The target is a DUF4440 domain-containing protein from Bacteroidota.

Target sequence: MITKNDILTLENQLYEAMKSSNLQILDKLLHNDLLFIVPSGETITKEMDLETYRNGNLKIVELIPTVEQLNIIDDLAVITLKMKLKGNYNSQPFEAQYRYIRFWKNFSDGIKVVGGSGISI

Starting nanobody, numbered sequentially along the chain: QVQLVESGGGVVQPGRSLRLSCAASGFTLSIVIAGWYRQAPGKQRELVAVINPGDGSTNYADSVKGRFTISRDNSKNTMYLQMNSLKPEDTAVYYCAKMEVTDTLQPRPYWGQGTQVTVSS

Predicted complex (target, then binder):
């Protein structure tokens, strides 16, 4: 049985892995078959997600999540959150605010992200 | 189908101006981080200018500040780069790009095919 605290802990682990470019942790937290839709409507796979970390071209300077809602539905969790972030990609600054929905599912080998979507705010 | 199509490149003399256009289709340009990159022969691709979603704030590489202006016409879903006081070191293939963050907060740049700008006497 997954709990809300389990998901909030995993969210924080995900953020820390993003900030440290920890591919091993990201690989464990992301399901191989996940699908994510970005604001432009493009569908992103796990391998597309991880490729930019492998290239080492991103540095996150600021990452501020705000959880909105979190529902547990059996072995699935649905979370919405706002994210304020600043970073550098190829040494150029960017900043953005997004609102995400993310799905976590419990598997025999751990709880993993299976999908989601984001919009610009 | 997401597309970014650049136009307006050419050969010009130093001190002259060019205006590049980037027509976007398959998504709304104002909801993404959009920008112009350039790649000179033998060099890495570099960000030239960016326009952020929402408030439309802009940032420029130091090498082009005061000479180049990025703008966006939302009614035409088109982005522009006004390049004034062109110098030989501005010679490059110029790419328009969009960047969005994914579920792992990775920027995902998408590039057009590029347009050649050559500044020579």
């Amino acid at each position: 049985m997954i709990t809300k605290n389990d998901i909030l802990t995993l969210e924080n682990q995900l953020y820390e892995a993003m900030k440290s470019s920890n591919l091993q942790i990201l690989d464990k937290l992301l399901h191989n078959d996940l699908l994510f839709i970005v604001p432009s409507g493009e569908t992103i796979t796990k391998e597309m997600d991880l490729e930019t970390y492998r290239n080492g071209n991103l540095k996150i300077v600021e990452l501020i999540p705000t959880v909105e809602q979190l529902n547990i539905i059996d072995d699935l969790a649905v979370i919405t959150l706002k994210m304020k972030l600043k970073g550098n990609y190829n040494s150029q600054p960017f900043e953005a605010q997004y609102r995400y929905i993310r799905f976590w599912k419990n598997f025999s080998d751990g709880i993993k992200v299976v999908g989601g979507s984001g919009i610009s705010i | 189908q997401v597309q970014l199509v650049e136009s307006g490149g050419g050969v010009v003399q130093p001190g002259r101006s060019l205006r590049l256009s980037c027509a976007a289709s398959g998504f709304t340009l104002s909801i993404v981080i959009a920008g112009w990159y350039r790649q000179a022969p033998g060099k890495q691709r570099e960000l030239v200018a960016v326009i952020n979603p929402g408030d439309g704030s802009t940032n420029y590489a130091d090498s082009v500040k005061g000479r180049f202006t990025i703008s966006r016409d939302n009614s035409k879903n088109t982005m522009y780069l006004q390049m004034n006081s062109l110098k030989p070191e501005d010679t490059a293939v110029y790419y328009c790009a969009k960047m969005e963050v994914t579920d792992t907060l990775q920027p995902r740049p998408y590039w057009g095919q590029g347009t050649q700008v050559t500044v020579s006497s």

All structures and binding changes described here are computed predictions that only experiments could confirm.

Q: What happens with isoleucine in place of Gln106, in the nanobody's CDR3 loop?

A: Predicted binding is weaker. Glutamine lies against the target's Thr52 and Tyr53, but the mutant cannot be placed reliably on the target. A branched hydrocarbon may suit these hydroxyl-bearing neighbours less well than an amide does. The starting design remains the baseline.

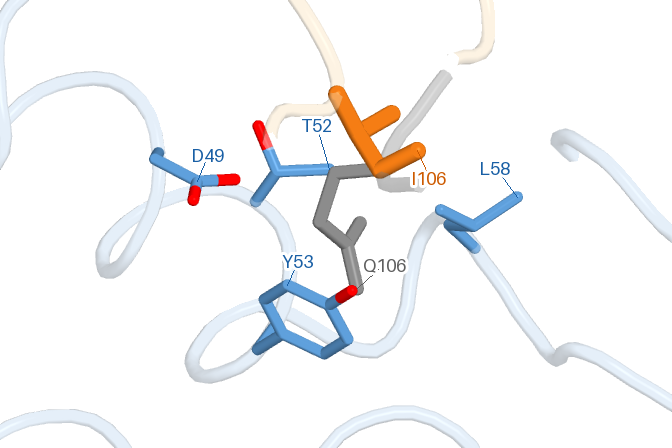
Isoleucine in place of Gln106 near target Thr52 and Tyr53, with the old side chain gray, the new one orange and target residues blue. These views use one predicted model apiece and draw its polar contacts as dashes; the discussion ignores those that don't recur across predictions.

Q: How about glutamate in place of Phe27 in CDR1, with isoleucine in place of Val101 and lysine in place of Pro109 in CDR3?

A: Predicted binding is about the same, so the baseline stays. Ile101 still touches target Leu85 and Tyr98, though without the backbone hydrogen bond to Tyr98, and Lys109 meets target Tyr89 as proline does. Glu27 rests against target Ser40, which phenylalanine only grazes. Small gains and losses may cancel.

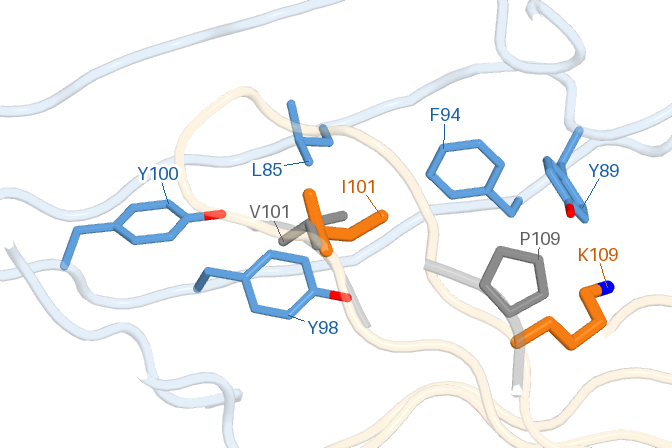
Isoleucine in place of Val101 and lysine in place of Pro109, with target Leu85, Tyr89 and Tyr98.

Q: What comes of lysine in place of Asn52 in CDR2, with tyrosine in place of Thr104 and isoleucine in place of Pro107 in CDR3?

A: This mutant is predicted to bind more weakly and is set aside. Its position on the target is too uncertain to show new contacts. In the baseline, Thr104 fits among target Leu30, Asp49 and Tyr53 and hydrogen-bonds to Asp49. Tyrosine could crowd that site, but the other swaps may share the blame.

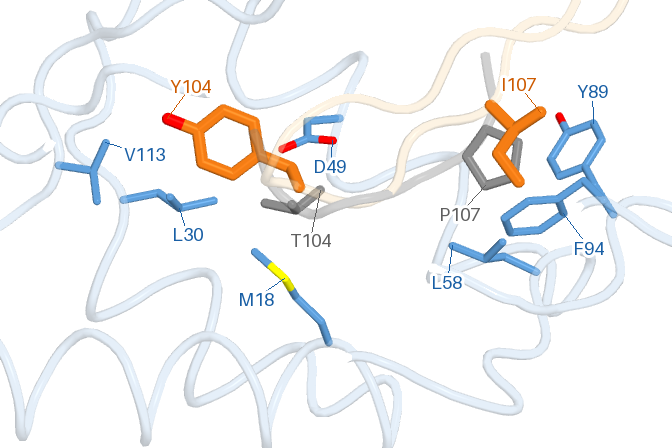
Tyrosine in place of Thr104 and isoleucine in place of Pro107, with target Leu30, Asp49, Tyr89 and Phe94.

Q: And leucine in place of Pro107, on its own?

A: Predicted binding is much stronger, and this mutant becomes the baseline. Leucine keeps proline's contacts with the target's aromatic Tyr89 and Phe94 while letting go of Leu58. Among other shifts, the binder's framework Tyr37 gains a hydrogen bond to Tyr89. Leucine reaches no new partner, so the benefit may come from a better fit against the rings or from freeing the backbone of proline's constraint.

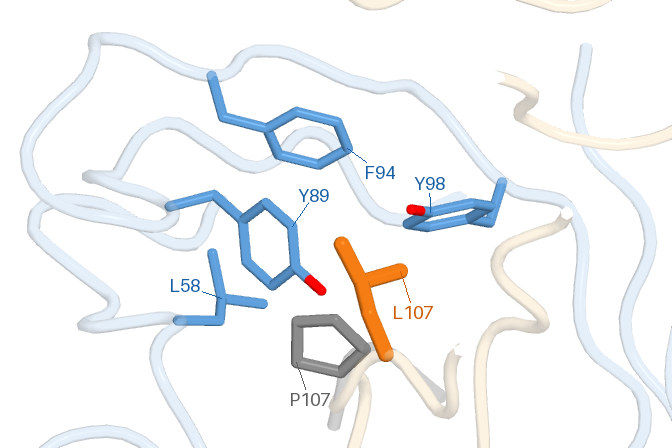
Leucine in place of Pro107, beside target Leu58, Tyr89 and Phe94.

Q: What if CDR1 has tyrosine in place of Val32, while CDR3 has isoleucine in place of Asp103 and glutamine in place of Arg108?

A: Weaker binding is predicted, and the baseline holds. Ile103 removes a negative charge beside target Asp49 and adds contacts with target Arg102 and Val113, which looks helpful. However, Gln108 gives up arginine's packing against target Met48 and Thr52, and position 32 shifts from target Ser40 to Ser120. Those changes may outweigh any gain at 103.

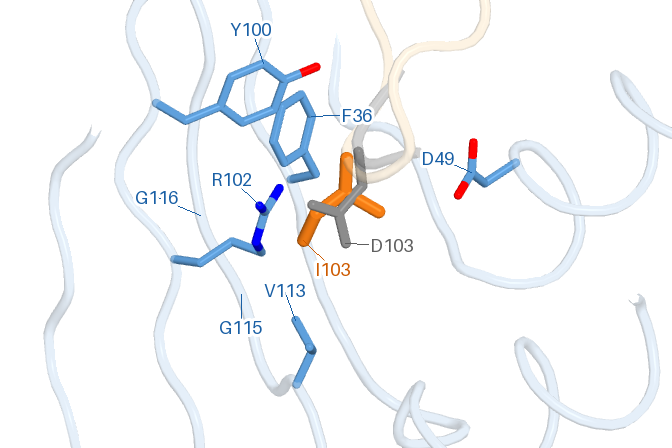
Isoleucine in place of Asp103, among target Phe36, Asp49, Arg102 and Val113.

Q: How does CDR3 respond to phenylalanine in place of Thr102?

A: Predicted binding is far weaker, so threonine stays. Its small side chain touches target Ile44 and hydrogen-bonds to Asp49, while its backbone bonds to target Tyr100. The mutant has no dependable bound arrangement. Phenylalanine lacks the hydroxyl, and its ring is probably too large for this spot.

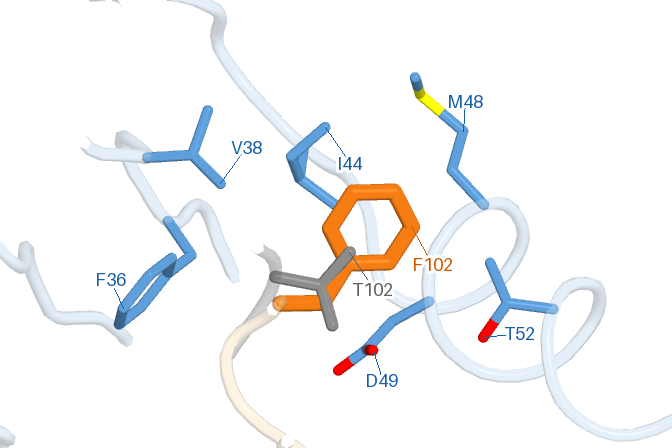
Phenylalanine in place of Thr102, with target Phe36, Ile44 and Asp49.

Q: What about aspartate in place of Glu100, serine in place of Val101 and glycine in place of Thr102, all in CDR3?

A: The prediction is much weaker binding, and none of the swaps is kept. In the baseline this stretch touches target Val38, Pro39, Ile44 and Tyr98 and hydrogen-bonds to Ser40, Asp49 and Tyr100. Where the mutant sits is unclear. Trimming consecutive side chains plausibly removes packing and loosens the loop.

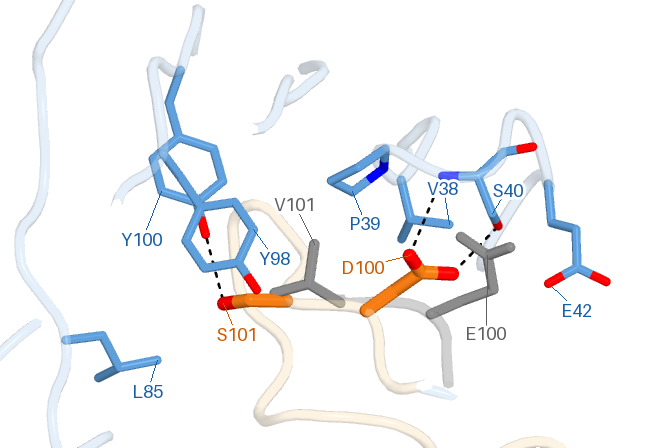
Aspartate in place of Glu100 and serine in place of Val101, with target Val38, Pro39, Ser40 and Tyr98.

Q: What follows from valine in place of Ile33 in CDR1, with methionine in place of Leu107 and arginine in place of Tyr110 in CDR3?

A: Modelled binding is weaker, leaving the baseline unchanged. Val33 still touches target Phe94, Met107 keeps target Tyr89 and Phe94 and adds Leu58, and Arg110 gains a salt bridge to target Glu42. The binder's Leu105 does lose target Leu85 and Tyr98, but the contacts at the swapped positions do not explain the decline.

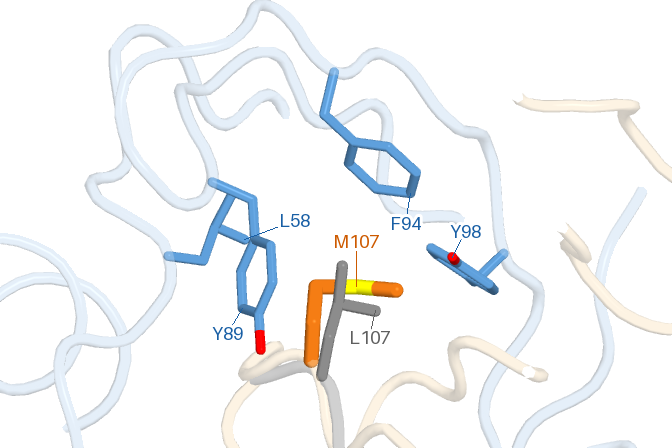
Methionine in place of Leu107, beside target Leu58, Tyr89 and Phe94.

Q: How does a mutant fare with arginine in place of Gly54 in CDR2, plus aspartate in place of Glu100 and alanine in place of Asp103?

A: Its predicted binding is stronger, and all three swaps enter the baseline. Ala103 stays against target Phe36 and makes a backbone hydrogen bond to Asp49, with the like charge beside that target residue gone. Arg54 reaches target Ile121, where glycine has no lasting contact, and Asp100 preserves the hydrogen bonds to target Ser40. Relief of repulsion is a plausible contributor, though no swap is tested alone.

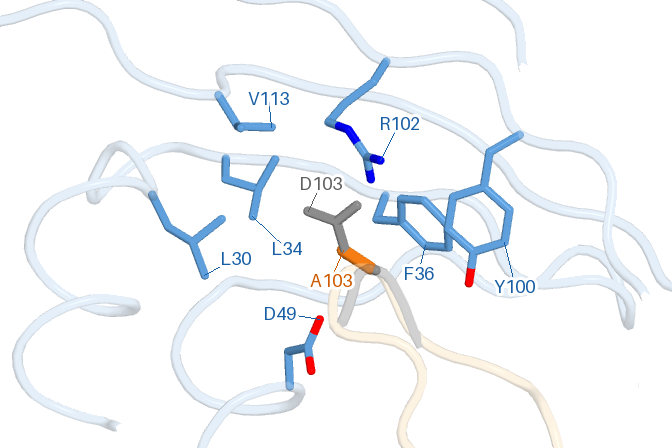
Alanine in place of Asp103, with target Phe36, Asp49 and Arg102.

Q: What is the effect of methionine in place of Val101, leucine in place of Ala103 and tyrosine in place of Arg108?

A: Predicted binding is essentially unchanged, and the baseline stands. Met101 extends to target Ile119 and Ser120, and Leu103 to target Leu34, Arg102 and Val113. Tyr108 trades arginine's salt bridge with target Glu42 for a hydrogen bond. The extra packing may simply offset the lost charge pairing.

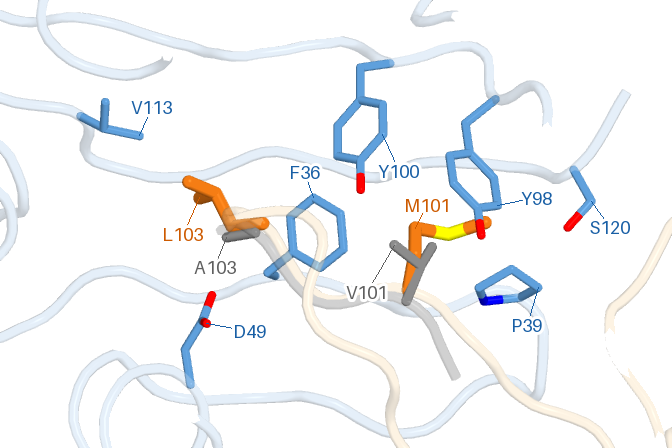
Leucine in place of Ala103 and methionine in place of Val101, with target Phe36, Pro39, Val113 and Ser120.

Q: And alanine in place of Thr102, leucine in place of Ala103 and valine in place of Thr104?

A: Binding is predicted to be far weaker, so this mutant is dropped. Ala102 loses the side-chain hydrogen bond to target Asp49, and Val104 loses those to Asp49 and target Tyr53, although the backbone bonds at both positions survive. Leu103 also appears in the previous, neutral mutant, so suspicion falls on the missing hydroxyls. Covering a carboxylate while removing its polar partners is generally costly.

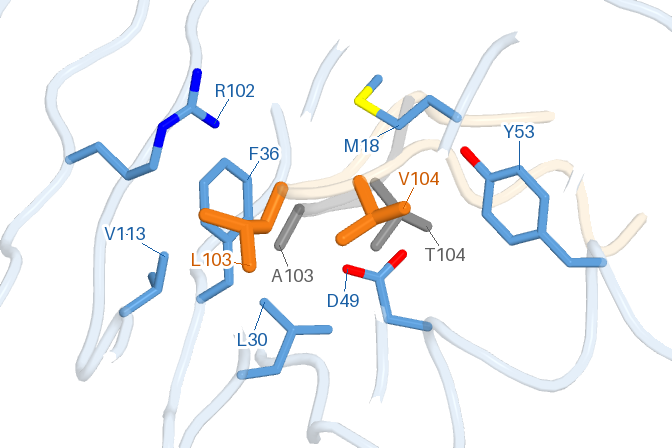
Valine in place of Thr104 and leucine in place of Ala103, with target Phe36, Asp49 and Tyr53.

Q: What does threonine in place of Lys98 do, at the start of CDR3?

A: It makes predicted binding much weaker, and lysine is retained. Lys98 lies against target Ser40 and hydrogen-bonds to it, whereas threonine makes no consistent contact with the target. It is probably too short to reach. Lysine's positive charge may also ease the closeness of the binder's Asp100 to the target's Glu42.

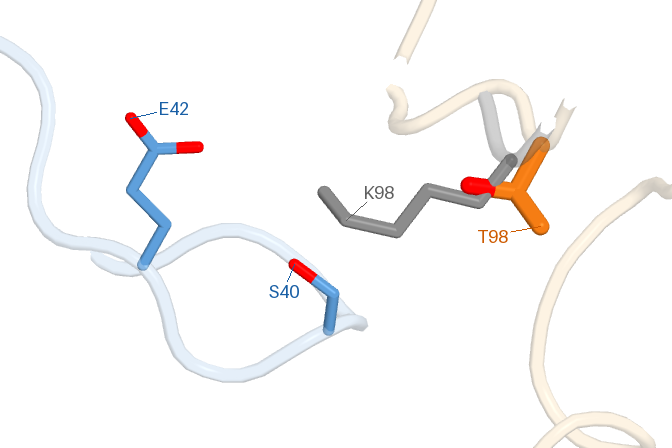
Threonine in place of Lys98, near target Ser40 and Glu42.

Q: What happens with aspartate in place of Pro53 and alanine in place of Arg54 in CDR2, together with alanine in place of Val101?

A: Computed binding is weaker, and the baseline carries on. Asp53 gains a hydrogen bond to target Ser120, but Ala54 only brushes target Ile121. Ala101 keeps target Tyr98 while losing Pro39 and Tyr100. The packing lost by the shorter side chains seems to count for more than the new bond.

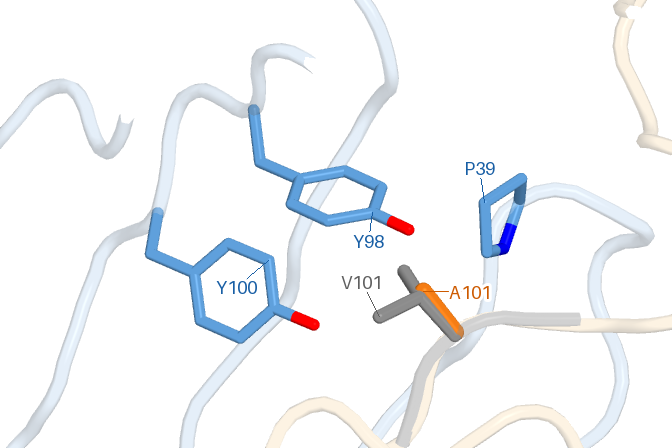
Alanine in place of Val101, with target Pro39, Tyr98 and Tyr100.

Q: How about isoleucine in place of Arg54, tyrosine in place of Val101 and tyrosine in place of Leu107?

A: Much weaker binding is predicted, and these swaps are discarded. No trustworthy complex emerges, so any explanation rests on the baseline, where Val101 sits among target Pro39, Tyr98 and Tyr100, and Leu107 against target Tyr89 and Phe94. A rigid ring might overfill either site, and losing Arg54 may add to the cost.

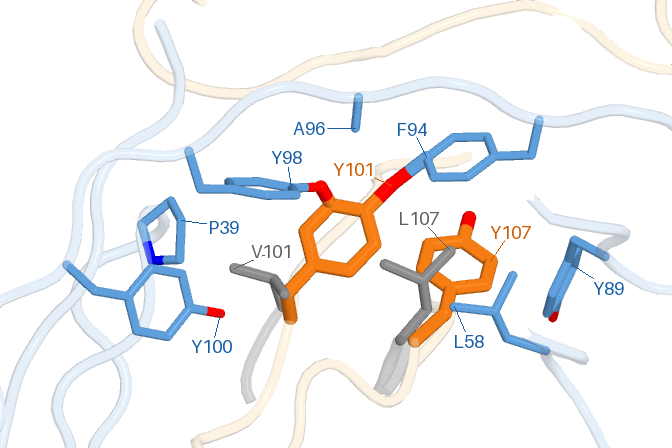
Tyrosines in place of Val101 and Leu107, with target Pro39, Tyr89, Phe94 and Tyr98.

Q: What if CDR3 carries tryptophan in place of Ala103, isoleucine in place of Leu105 and serine in place of Gln106?

A: Predicted binding is far weaker, so the baseline is kept. Tryptophan touches a broad patch including target Leu14, Met18 and Leu30. Yet position 105 leaves its hydrophobic pocket, lined by target Met18, Leu63, Met83 and Tyr100, for Leu58 and Leu85. Ser106 loses glutamine's hold on target Tyr53 and Leu58 and scarcely reaches Thr52. The bulky indole may push its neighbours out of position.

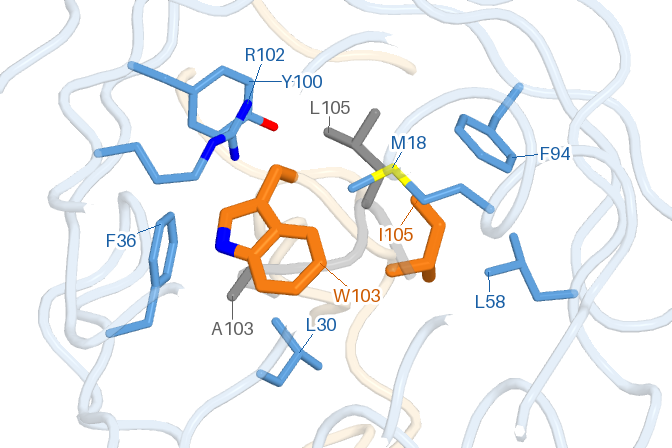
Isoleucine in place of Leu105 and tryptophan in place of Ala103, with target Met18, Phe36, Leu58 and Tyr100.

Q: What comes of proline in place of Leu107, restoring the starting residue?

A: Predicted binding weakens, and leucine stays. Proline touches target Leu58 as well as Tyr89 and Phe94, but the hydrogen bonds from binder Tyr37 to Tyr89 and from binder Gln106 to the Leu58 backbone disappear. This agrees with the opposite swap earlier and suggests that position 107 affects how nearby residues settle.

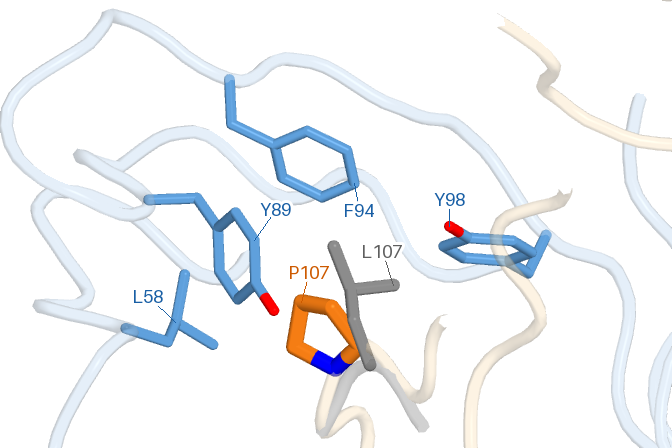
Proline in place of Leu107, beside target Leu58, Tyr89 and Phe94.

Q: How does the loop fare with serine in place of Thr104, tyrosine in place of Leu105 and asparagine in place of Gln106?

A: Predicted binding is stronger, making this mutant the baseline. Ser104 packs less widely than threonine but preserves the hydrogen bonds to target Asp49 and Tyr53. Tyr105 occupies the pocket of target Met18, Leu63, Met83 and Tyr100 and adds a hydrogen bond to Arg102. Asn106 hydrogen-bonds to target Thr52 instead of the Leu58 backbone. A ring with a polar tip may suit the pocket well, but the credit belongs to the swaps jointly.

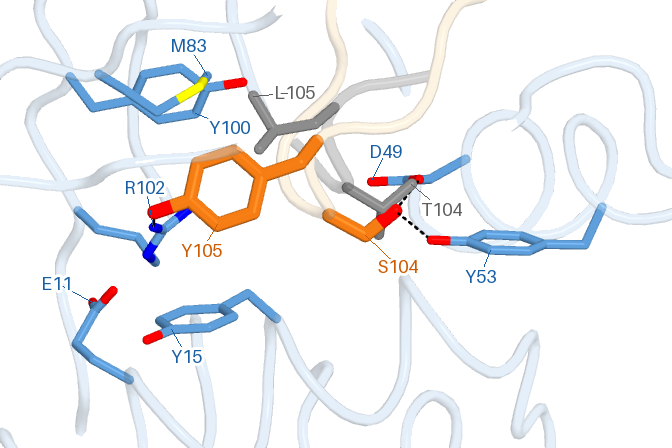
Tyrosine in place of Leu105 and serine in place of Thr104, with target Asp49, Tyr53, Met83 and Arg102.

Q: And asparagine in place of Arg108?

A: The mutant's predicted binding is much weaker, so arginine remains. Arg108 lies across target Met48 and Thr52, while the shorter asparagine reaches only Thr52. Farther away, binder Ile31 loses its backbone hydrogen bond to target Ser120. Arginine's length probably matters, and perhaps its charge too, since it pairs with target Glu42 in some earlier baselines.

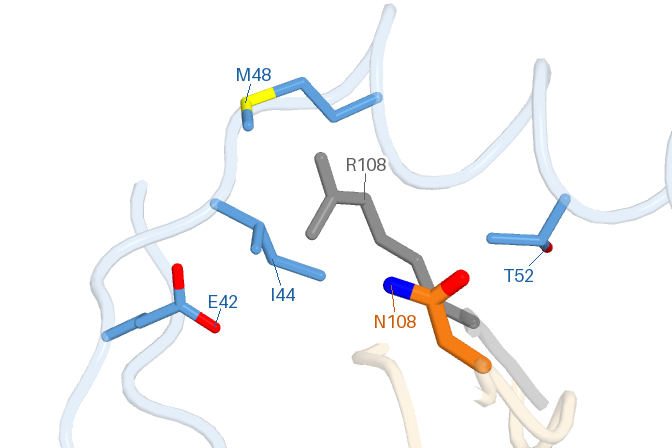
Asparagine in place of Arg108, with target Glu42, Ile44, Met48 and Thr52.

The best design overall carries Arg54, Asp100, Ala103, Ser104, Tyr105, Asn106 and Leu107, and its predicted binding is much stronger than that of the starting nanobody.

Its sequence: QVQLVESGGGVVQPGRSLRLSCAASGFTLSIVIAGWYRQAPGKQRELVAVINPRDGSTNYADSVKGRFTISRDNSKNTMYLQMNSLKPEDTAVYYCAKMDVTASYNLRPYWGQGTQVTVSS

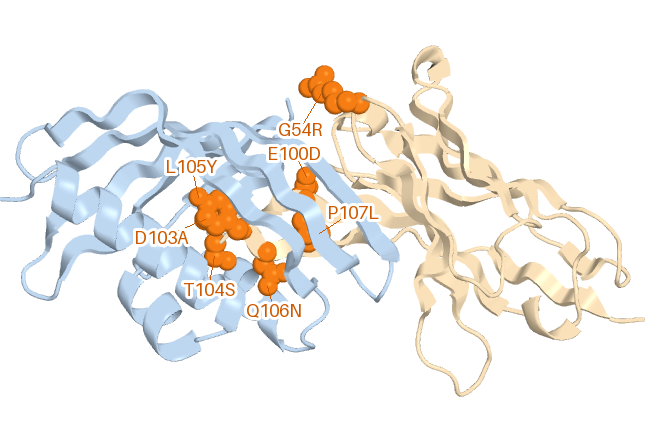
The whole final complex, with the target pale blue, the binder pale orange and side chains that differ from the start as orange spheres.

Against this target, the predictions favor an interface carried mainly by CDR3 positions 98 to 108. Its polar anchors are lysine at 98 and aspartate or glutamate at 100, facing target Ser40, and small hydroxyl-bearing side chains at 102 and 104, facing target Asp49. Between those hydroxyls, an uncharged residue of modest size, such as alanine or leucine, appears to suit 103.

For packing, the predictions favor valine or another medium-sized hydrophobic residue at 101, tyrosine or leucine at 105 in the pocket by target Met18 and Met83, and leucine at 107 against target Tyr89 and Phe94. An amide at 106 and arginine at 108 cover the target helix around Thr52, while Arg54 in CDR2 may add support at target Ser120 and Ile121.

The clearest things to avoid, each predicted to weaken binding as a single swap, are threonine at 98, phenylalanine at 102, isoleucine at 106, proline at 107 and asparagine at 108. Combined swaps also warn, less directly, against large aromatics at 101, 103 or 104 and against stripping the hydroxyls from 102 and 104.